Antibody variants against a bacterial lipoyl-binding domain

A glutamate on a surface loop, surrounded by side chains from an antibody's light chain, was the most distinctive residue of this site. The target was a bacterial lipoyl-binding domain-containing protein, and the binder was an antibody Fv. All structures were computed models, and each change's effect on binding was predicted computationally, not measured.

Target sequence: MPDLKLAFTAEELGAEKGLLVKWEKELGDWVRKHEVIAICQTNGRKISLKAPVQGVLQKILVEANAYFDAGTVLGILRTVMGGT

Starting Fv: VH: QVQLLESGGKLVKPGGSLRLSCAASGFTFSDYAMIWIRQAPGKGLEWISYISANGRAPIYADSLMGRFTISRDNAKNSLYLQMNSLRTEDTAVYYCARKDRRRIGGGVLILILDHWGQGTLVTVSS VL: DIVMTQSPLSLPVTPGEPASISCRSSQSVQTSNGNNYLEWYLQKPGQSPQLLIYLASNRASGVPDRFSGSGSGTDFTLKISRVEAEDAGVYYCMQSLSLPFTFGGGTKVEIK

Backbone model:
């Protein structure tokens, strides 16, 4: 499946909720593996949403300045592994 | 003065190939994602392809079935559409359009097609 | 792909009367912040399309206030409070939530 859900687990977030502070990438942008896609905050600490693989940011589901629950899908990355 | 000017549309036979160009001026072309949209005579708008500012990983409407390729040359301020295996249903006016790259209040990401070319007509007929 | 369905296909209007155009999406175009990724474009006769409304309800620069957009989720409406001759053309909705972006089939507004 070429689409990858971007989310934090509760363990990654270290909390039940986070704040999406800003997106560093726009819809349609190419992202490299480990590149920061968005800056988030939890319990006053910065946490970055990073691309687990290279791809294109296909969908943004949580906008800047919004709180989100752990496990919430923040966006969709279309992967480019082997032309799919 | 942002300007987009399409060219290359002409009459071609089914099964043929054609390359469209879109010349950009009045803005920093390499900063903007670009889009091809077509309109069959007397019909609606169909979004056919998208290419990011850096030219990587273009996206196509599924209806194209891999027959078209979008590309860009940022040094020449030009956007291209290579069309292969043309069919009569590909007859349309082809527009290039610029995606506005600005964020609006609260960092909201939007697609705004803020400038469109005047279009170039492709006719696919026996 | 998200399918956009417009109605009516054709809308003859007497100058000075209101017009209302409907657009429906096959999936919600709304995000968690309540923003709706839905745009309206007008294509006047012989011209390229031009942006009227973005994010369902915001008028683009230079668009008269007789144009208004409303709706959320999957159901959207463009209203023209008093149609003028220059408003003739084909109106398209477009969803901008998900790539590839998709258009409605269009609504032709004709001035009688």
């Amino acid at each position: 499946m070429p689409d990858l859900k971007l989310a934090f687990t509760a363990e990654e977030l270290g909390a039940e909720k986070g704040l999406l502070v800003k997106w560093e990438k726009e819809l349609g942008d190419w992202v490299r593996k480990h590149e920061v896609i968005a800056i988030c905050q939890t319990n006053g600490r910065k946490i970055s949403l990073k691309a687990p693989v290279q791809g294109v940011l296909q969908k943004i589901l949580v906008e800047a300045n919004a709180y989100f629950d752990a496990g919430t899908v923040l966006g969709i990355l279309r992967t480019v592994m082997g032309g799919t | 003065q942002v300007q987009l000017l399409e060219s290359g549309g002409k009459l071609v036979k089914p099964g043929g190939s054609l390359r469209l160009s879109c010349a950009a001026s009045g803005f920093t072309f390499s900063d903007y994602a670009m889009i091809w949209i077509r309109q069959a005579p007397g019909k609606g708008l169909e979004w056919i392809s998208y290419i990011s500012a850096n030219g990587r990983a273009p996206i196509y409407a599924d209806s194209l079935m891999g027959r078209f390729t979008i590309s860009r040359d940022n040094a020449k301020n030009s956007l291209y559409l290579q069309m292969n295996s043309l069919r009569t249903e590909d007859t349309a006016v082809y527009y290039c359009a610029r995606k506005d790259r600005r964020r609006i209040g609260g960092g909201v990401l939007i697609l705004i097609l803020d400038h469109w070319g005047q279009g170039t007509l492709v006719t696919v007929s026996s | 792909d998200i399918v956009m369905t417009q109605s009516p296909l054709s809308l003859p209007v007497t100058p000075g009367e209101p017009a209302s155009i409907s657009c429906r999406s096959s999936q919600s175009v709304q995000t968690s912040n309540g923003n709706n990724y839905l745009e309206w474009y007008l294509q006047k006769p012989g011209q390229s399309p031009q942006l009227l409304i973005y994010l369902a309800s915001n008028r683009a620069s230079g668009v008269p206030d007789r144009f208004s957009g409303s709706g959320s989720g999957t159901d959207f409406t463009l209203k023209i409070s008093r149609v003028e001759a220059e408003d003739a053309g084909v109106y398209y909705c477009m969803q901008s939530l998900s790539l590839p972006f998709t258009f409605g089939g269009g609504t032709k507004v004709e001035i009688k």

Numbering is sequential along each chain. In the starting model that glutamate, the target's E63, took hydrogen bonds from light-chain T31, N35 and Y37 in CDR-L1. CDR-L3 lay against the target's L27, Q58 and K59. From the heavy chain, CDR-H2 covered the target's G28, W30 and V56, and K99 in CDR-H3 formed a salt bridge with the target's E26. Each variant was made from, and compared with, the best design up to that point, called the parent.

The variant with heavy-chain I59→R / light-chain Y37→R was expected to be a stronger binder and became the parent. In CDR-L1, the tyrosine's hydrogen bond and packing with the target's E63 gave way to a salt bridge, a natural match for a carboxylate. In CDR-H2, the isoleucine had only grazed the target's V56 and R78, whereas the arginine lay against R78 despite their like charges. Heavy-chain R101 also gained a salt bridge to the target's E26, and heavy-chain K99 a hydrogen bond to the L27 backbone. This comparison alone could not apportion the credit.

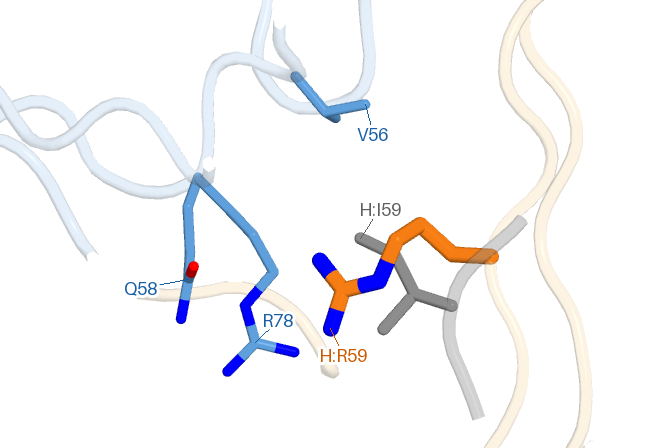
Heavy-chain I59→R near the target's V56, Q58 and R78, with the old side chain gray, the new one orange and target residues blue. Dashes in these pictures mark polar contacts in a single prediction; the discussion ignores those that don't recur across predictions.

Light-chain R37→Y, a reversion, was computed to be strongly unfavorable. It removed the arginine that paired with the target's E63, and the complex could no longer be modelled reliably. As the only change, it showed that this parent depended on R37, probably because a neutral hydrogen-bond donor was a poor substitute for a countercharge.

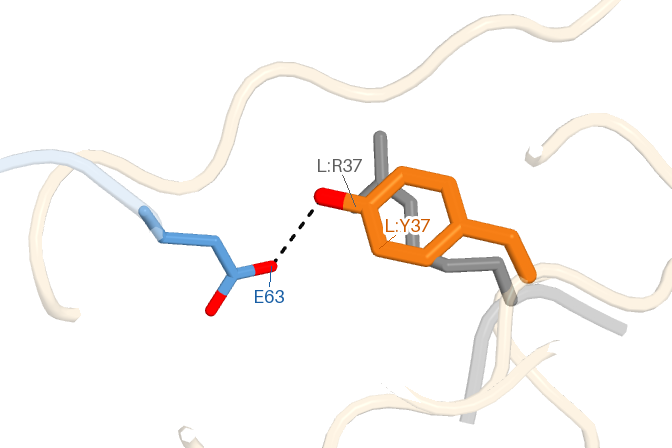
Light-chain R37→Y beside the target's E63.

For heavy-chain L111→I / light-chain L97→R, the predicted effect was large and negative. L111 in CDR-H3 had rested on the target's L27, and L97 in CDR-L3 on the target's K59. The variant had no trustworthy docking arrangement. An arginine beside a lysine might be repelled, and isoleucine's branching might fit L27 poorly, but the two effects were not separated.

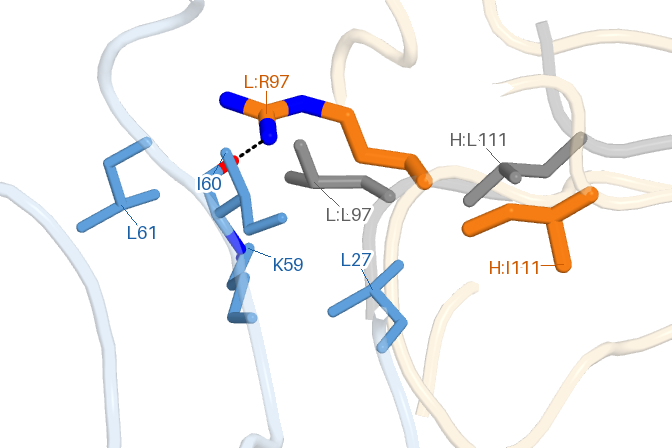
Light-chain L97→R / heavy-chain L111→I with the target's L27, K59, I60 and L61.

Light-chain L99→V was computed to be favorable and was carried forward. This CDR-L3 leucine had packed against the target's L27 and Q58. Valine gave up the packing on Q58 but kept L27 and a main-chain hydrogen bond to Q58. Nearby, heavy-chain Y50 gained a hydrogen bond to the target's G28 backbone and heavy-chain V108 met E63, while light-chain F101 left L27. A compact, beta-branched side chain may have let the loop settle better against the target's strand.

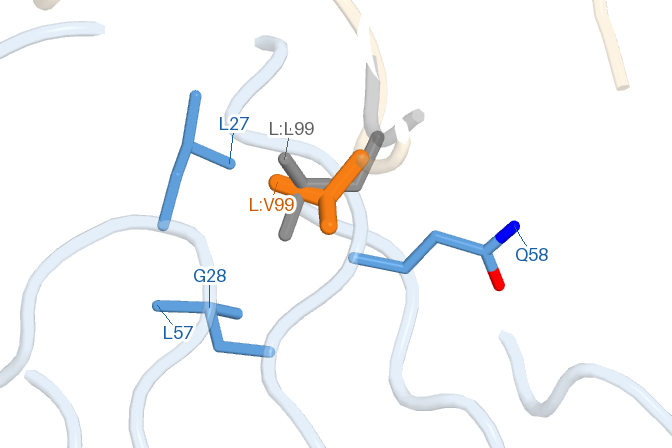
Light-chain L99→V among the target's L27, G28, L57 and Q58.

Heavy-chain R59→E / light-chain S98→N was expected to give a much weaker binder. R59 had sat close to the target's R78, so an acid might have seemed the better partner, and S98 in CDR-L3 had touched the target's K59. No dependable model of the complex emerged, and the old contacts did not explain the loss or show which replacement caused it.

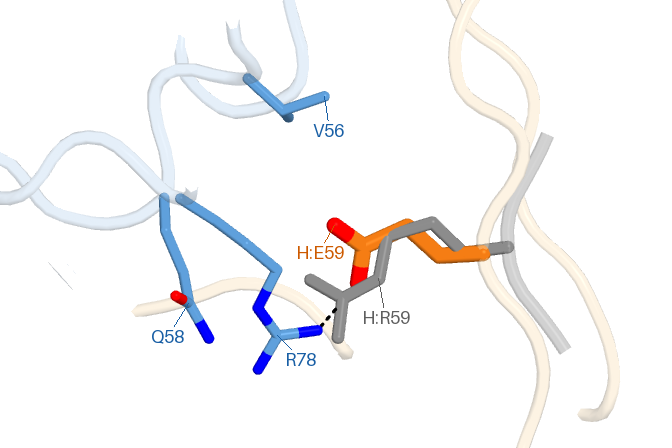
Heavy-chain R59→E near the target's V56, Q58 and R78.

With heavy-chain A33→K / A57→S, predicted binding was essentially unchanged, and the parent was kept. A33 in CDR-H1 had made no lasting contact, while the lysine reached the target's E26 and D29 through salt bridges. In CDR-H2, however, the serine lost alanine's contact with the target's W30. Heavy-chain R56 also left W30, and heavy-chain R101 stopped packing on E26. Gains and losses may have cancelled.

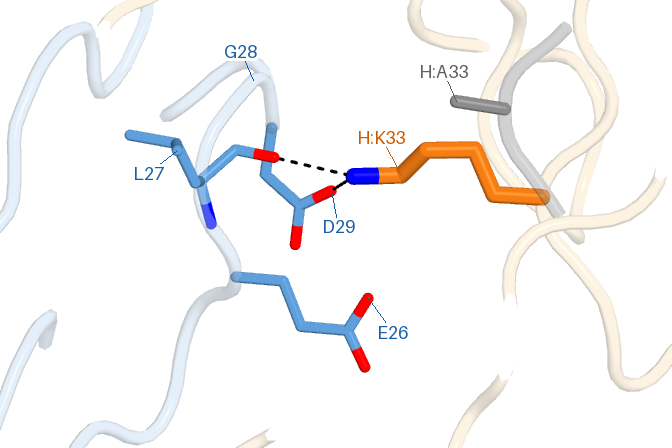
Heavy-chain A33→K with the target's E26, L27, G28 and D29.

The predicted effect of light-chain Q27→Y / S32→D, both in CDR-L1, was strongly negative. Q27 had hydrogen-bonded to the target's K59, and S32 to the backbone of the target's L61. The variant's position on the target was uncertain. Aspartate would put a charge beside nonpolar residues, and tyrosine might not reproduce the glutamine's bond, so either could have been responsible.

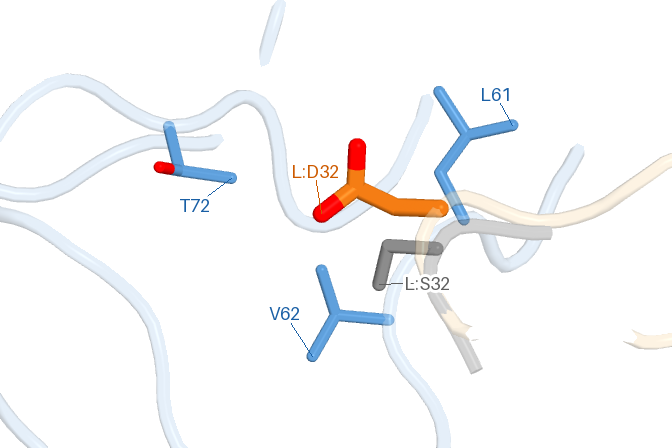
Light-chain S32→D near the target's L61, V62 and T72.

Light-chain S32→L / S98→A was expected to be a much stronger binder, and it replaced the parent. Leucine kept the main-chain hydrogen bond to the target's L61 and added packing against V62 and F68, a hydrophobic patch that serine had left unused. Alanine touched the target's K59 much as serine had, and heavy-chain K99 recovered its salt bridge with E26. Burial of the nonpolar patch was the likeliest explanation, although neither replacement was tested alone.

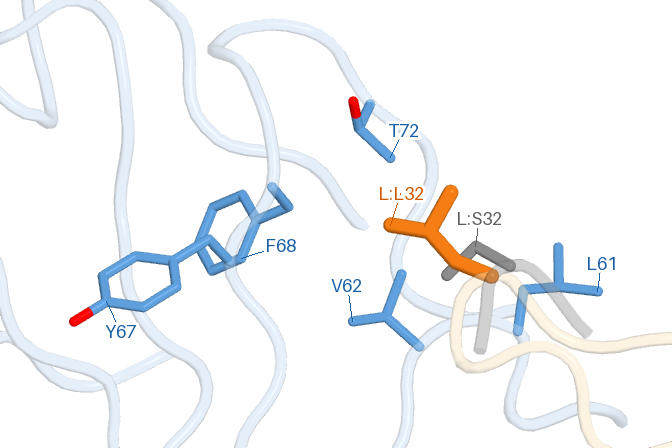
Light-chain S32→L with the target's L61, V62, Y67, F68 and T72.

Heavy-chain A33→K on its own was computed to be neutral and was not retained. The lysine again bridged the target's E26 and D29, where alanine had offered nothing, and heavy-chain G106 gained a hydrogen bond to the target's N65. But heavy-chain R101 lost its hold on E26, and heavy-chain K99 its bond to the L27 backbone. The new cation seemed to compete with those already serving this acidic patch.

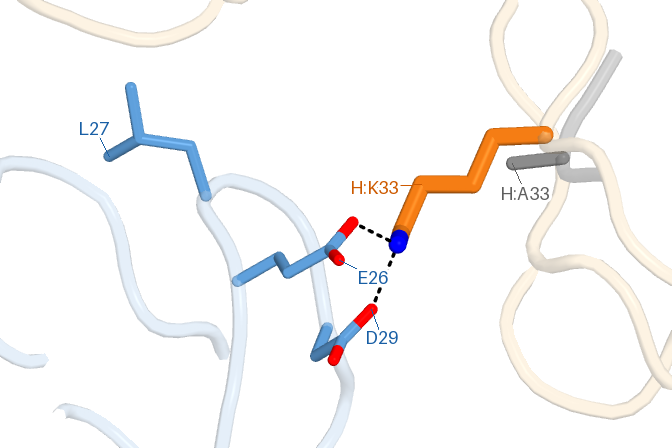
Heavy-chain A33→K near the target's E26, L27 and D29.

Heavy-chain K99→I / V108→P, both in CDR-H3, was computed to be highly unfavorable. Isoleucine could supply neither the lysine's salt bridge to the target's E26 nor its hydrogen bond to the L27 backbone. Proline only brushed the target's E63, against which valine had packed. Light-chain L32 also lost the target's F68, and light-chain N33 its bond to the A64 backbone, suggesting that the disturbance spread across the interface.

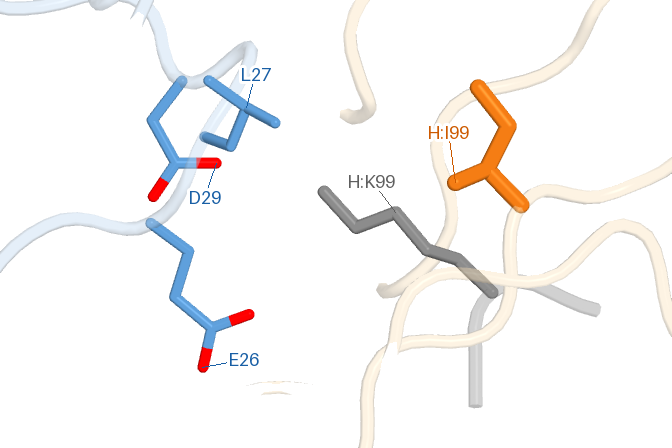
Heavy-chain K99→I with the target's E26, L27 and D29.

Light-chain Q27→Y / V99→A was expected to be a much weaker binder. The replacements removed the glutamine that bonded to the target's K59 and trimmed the valine that covered L27 and G28, and the complex could not be placed with confidence. Alanine may have been too small, but Q27→Y had also been part of an earlier unfavorable pair and remained a suspect.

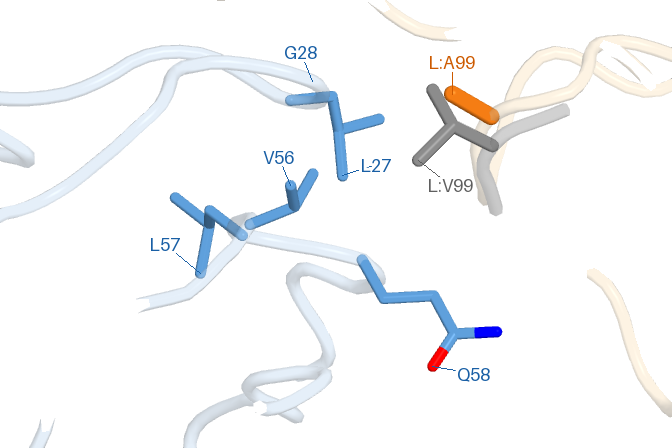
Light-chain V99→A, laid onto the parent's pose, with the target's L27, G28, V56, L57 and Q58.

For light-chain N35→L / S96→D, the predicted effect was sharply negative. N35 in CDR-L1 had hydrogen-bonded to and packed against the target's E63, while S96 in CDR-L3 had scarcely reached L27. There was no reliable model of the new contacts. Leucine cannot donate a side-chain hydrogen bond to a carboxylate, and aspartate would bring charge toward a nonpolar residue, so both were plausible causes.

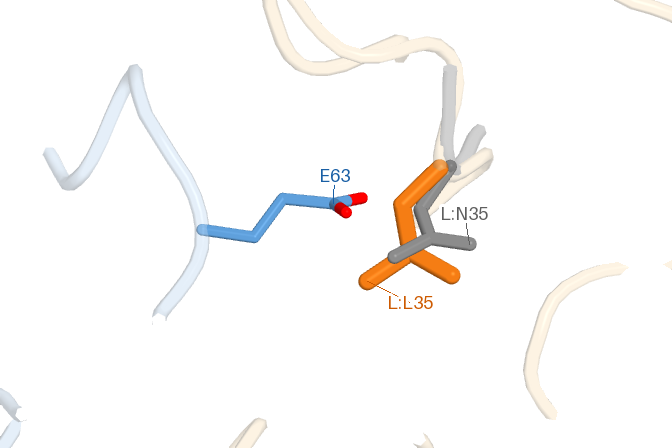
Light-chain N35→L beside the target's E63.

Heavy-chain P58→S was computed to be unfavorable. This CDR-H2 proline had made only glancing contact with the target's T84, and serine made no consistent contact, although heavy-chain G106 gained a hydrogen bond to the target's N65. The contacts did not account for the result; proline may have helped hold the loop's shape.

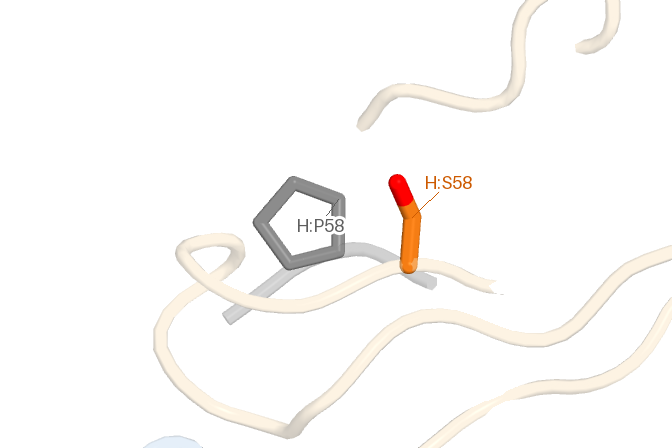
Heavy-chain P58→S, with no target residue close enough to be drawn.

Heavy-chain R59→I / light-chain V99→I left predicted binding about where it was, so the parent stayed. Heavy-chain I59 packed on the target's V56 as arginine had, without the like charge near R78. Light-chain I99 lost G28 but retained L27 and the main-chain bonding to Q58. Unless opposing effects cancelled, the arginine was dispensable and either beta-branched residue suited the light-chain position.

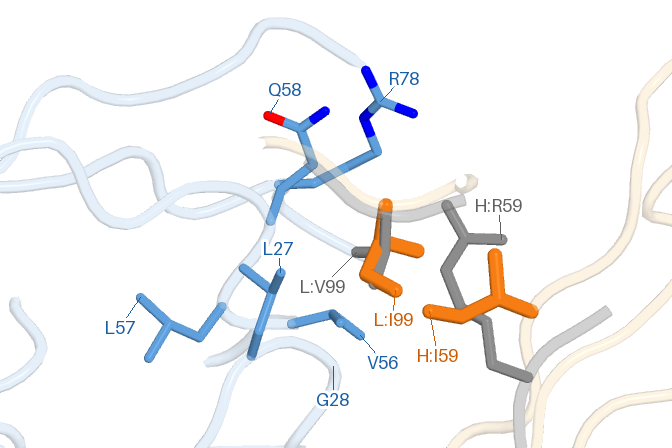
Light-chain V99→I / heavy-chain R59→I with the target's L27, G28, V56, L57, Q58 and R78.

The predicted effect of heavy-chain A57→S alone was negligible, and it was not adopted. Serine, only slightly larger than alanine, still lay against the target's W30. In CDR-H3, heavy-chain V108 and L111 picked up the target's A64 and E26 respectively, while K99 lost its salt bridge to E26. Either small side chain appeared acceptable against the tryptophan.

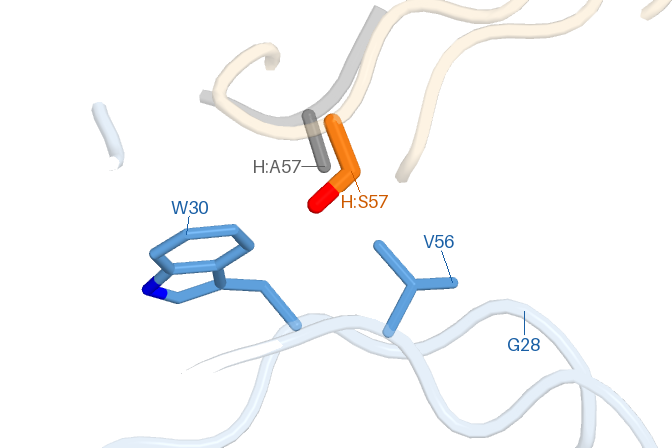
Heavy-chain A57→S near the target's G28, W30 and V56, with the old binder laid onto the new pose.

Heavy-chain A33→K / A57→S, now on the current parent, was expected to bind about as well as that parent and was set aside. The lysine formed salt bridges with the target's E26 and D29 and a hydrogen bond to the L27 backbone, none of which alanine had made. Serine kept only marginal contact with W30, and heavy-chain R101 no longer packed on E26. Once more, added charge pairs brought no net benefit.

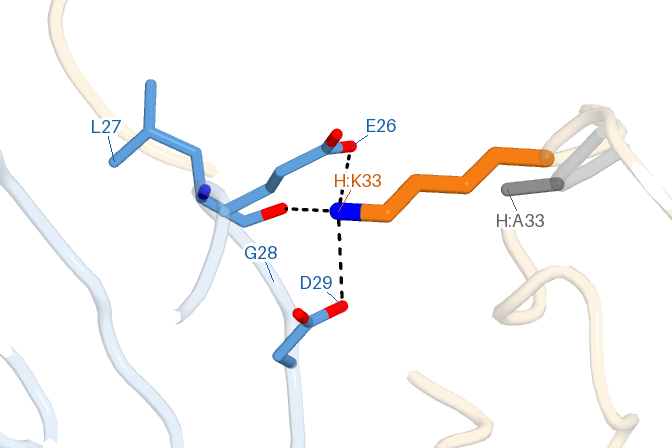
Heavy-chain A33→K among the target's E26, L27, G28 and D29.

Heavy-chain G107→A / light-chain F101→V was computed to be very unfavorable. G107 in CDR-H3 had just reached the target's A64, F101 in CDR-L3 had packed on L27, and neither new residue held a contact. Heavy-chain R101 also lost E26, and heavy-chain K99 its bond to the L27 backbone. Valine was perhaps too short to cover L27, or alanine may have restricted a loop that needed glycine's flexibility.

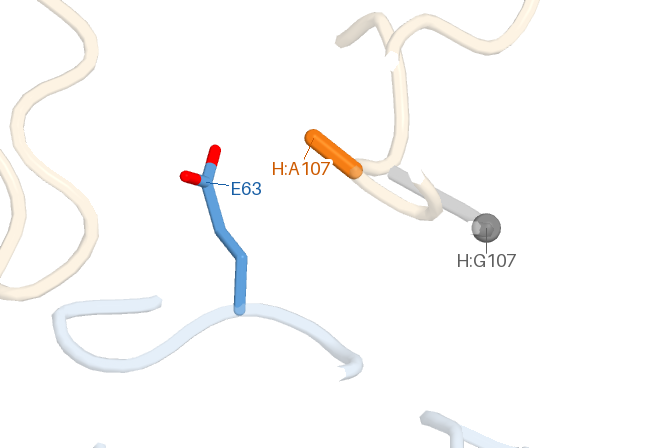
Heavy-chain G107→A near the target's E63, with the old binder laid onto the new pose.

The best design overall carried heavy-chain I59→R and light-chain S32→L / Y37→R / S98→A / L99→V. Its interface was modelled with confidence, and it was expected to be a much stronger binder than the starting antibody.

Final Fv: VH: QVQLLESGGKLVKPGGSLRLSCAASGFTFSDYAMIWIRQAPGKGLEWISYISANGRAPRYADSLMGRFTISRDNAKNSLYLQMNSLRTEDTAVYYCARKDRRRIGGGVLILILDHWGQGTLVTVSS VL: DIVMTQSPLSLPVTPGEPASISCRSSQSVQTLNGNNRLEWYLQKPGQSPQLLIYLASNRASGVPDRFSGSGSGTDFTLKISRVEAEDAGVYYCMQSLAVPFTFGGGTKVEIK

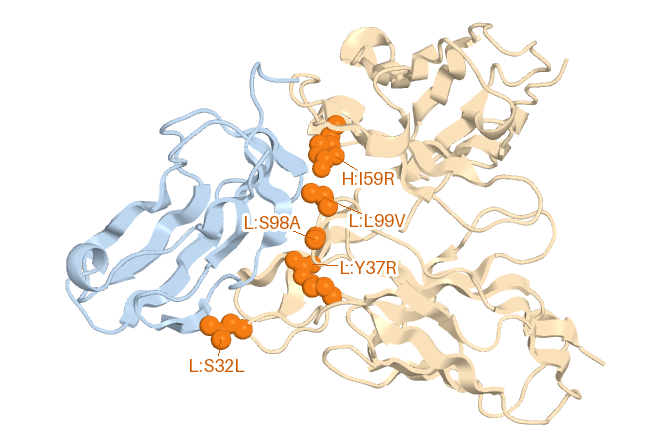
The final complex, with the target pale blue, the binder pale orange and the side chains that differ from the start as orange spheres.

The predictions favored a binder that met the target's E63 with arginine at light-chain 37, supported by the hydrogen-bonding T31, N33 and N35 of the same loop. They favored a compact, beta-branched residue at light-chain 99, covering the target's L27 while its backbone paired with Q58. Leucine at light-chain 32, over the target's V62 and F68, came with the largest gain, together with alanine at light-chain 98. The target's E26 was served by heavy-chain K99 and R101, and another lysine at heavy-chain 33 added nothing. Heavy-chain 57 accepted alanine or serine, and heavy-chain 59 appeared to accept arginine or isoleucine.

The clearest changes to avoid were the loss of light-chain R37 and of heavy-chain P58, each computed to be unfavorable on its own. On the less certain evidence of paired replacements, the predictions also argued against acids at light-chain 32 or 96 or heavy-chain 59, arginine at light-chain 97 and tyrosine at light-chain 27. The same caution applied to making light-chain N35 or heavy-chain K99 nonpolar, altering heavy-chain G107 or V108, and thinning or reshaping the hydrophobic cover that light-chain V99 and F101 and heavy-chain L111 gave the target's L27.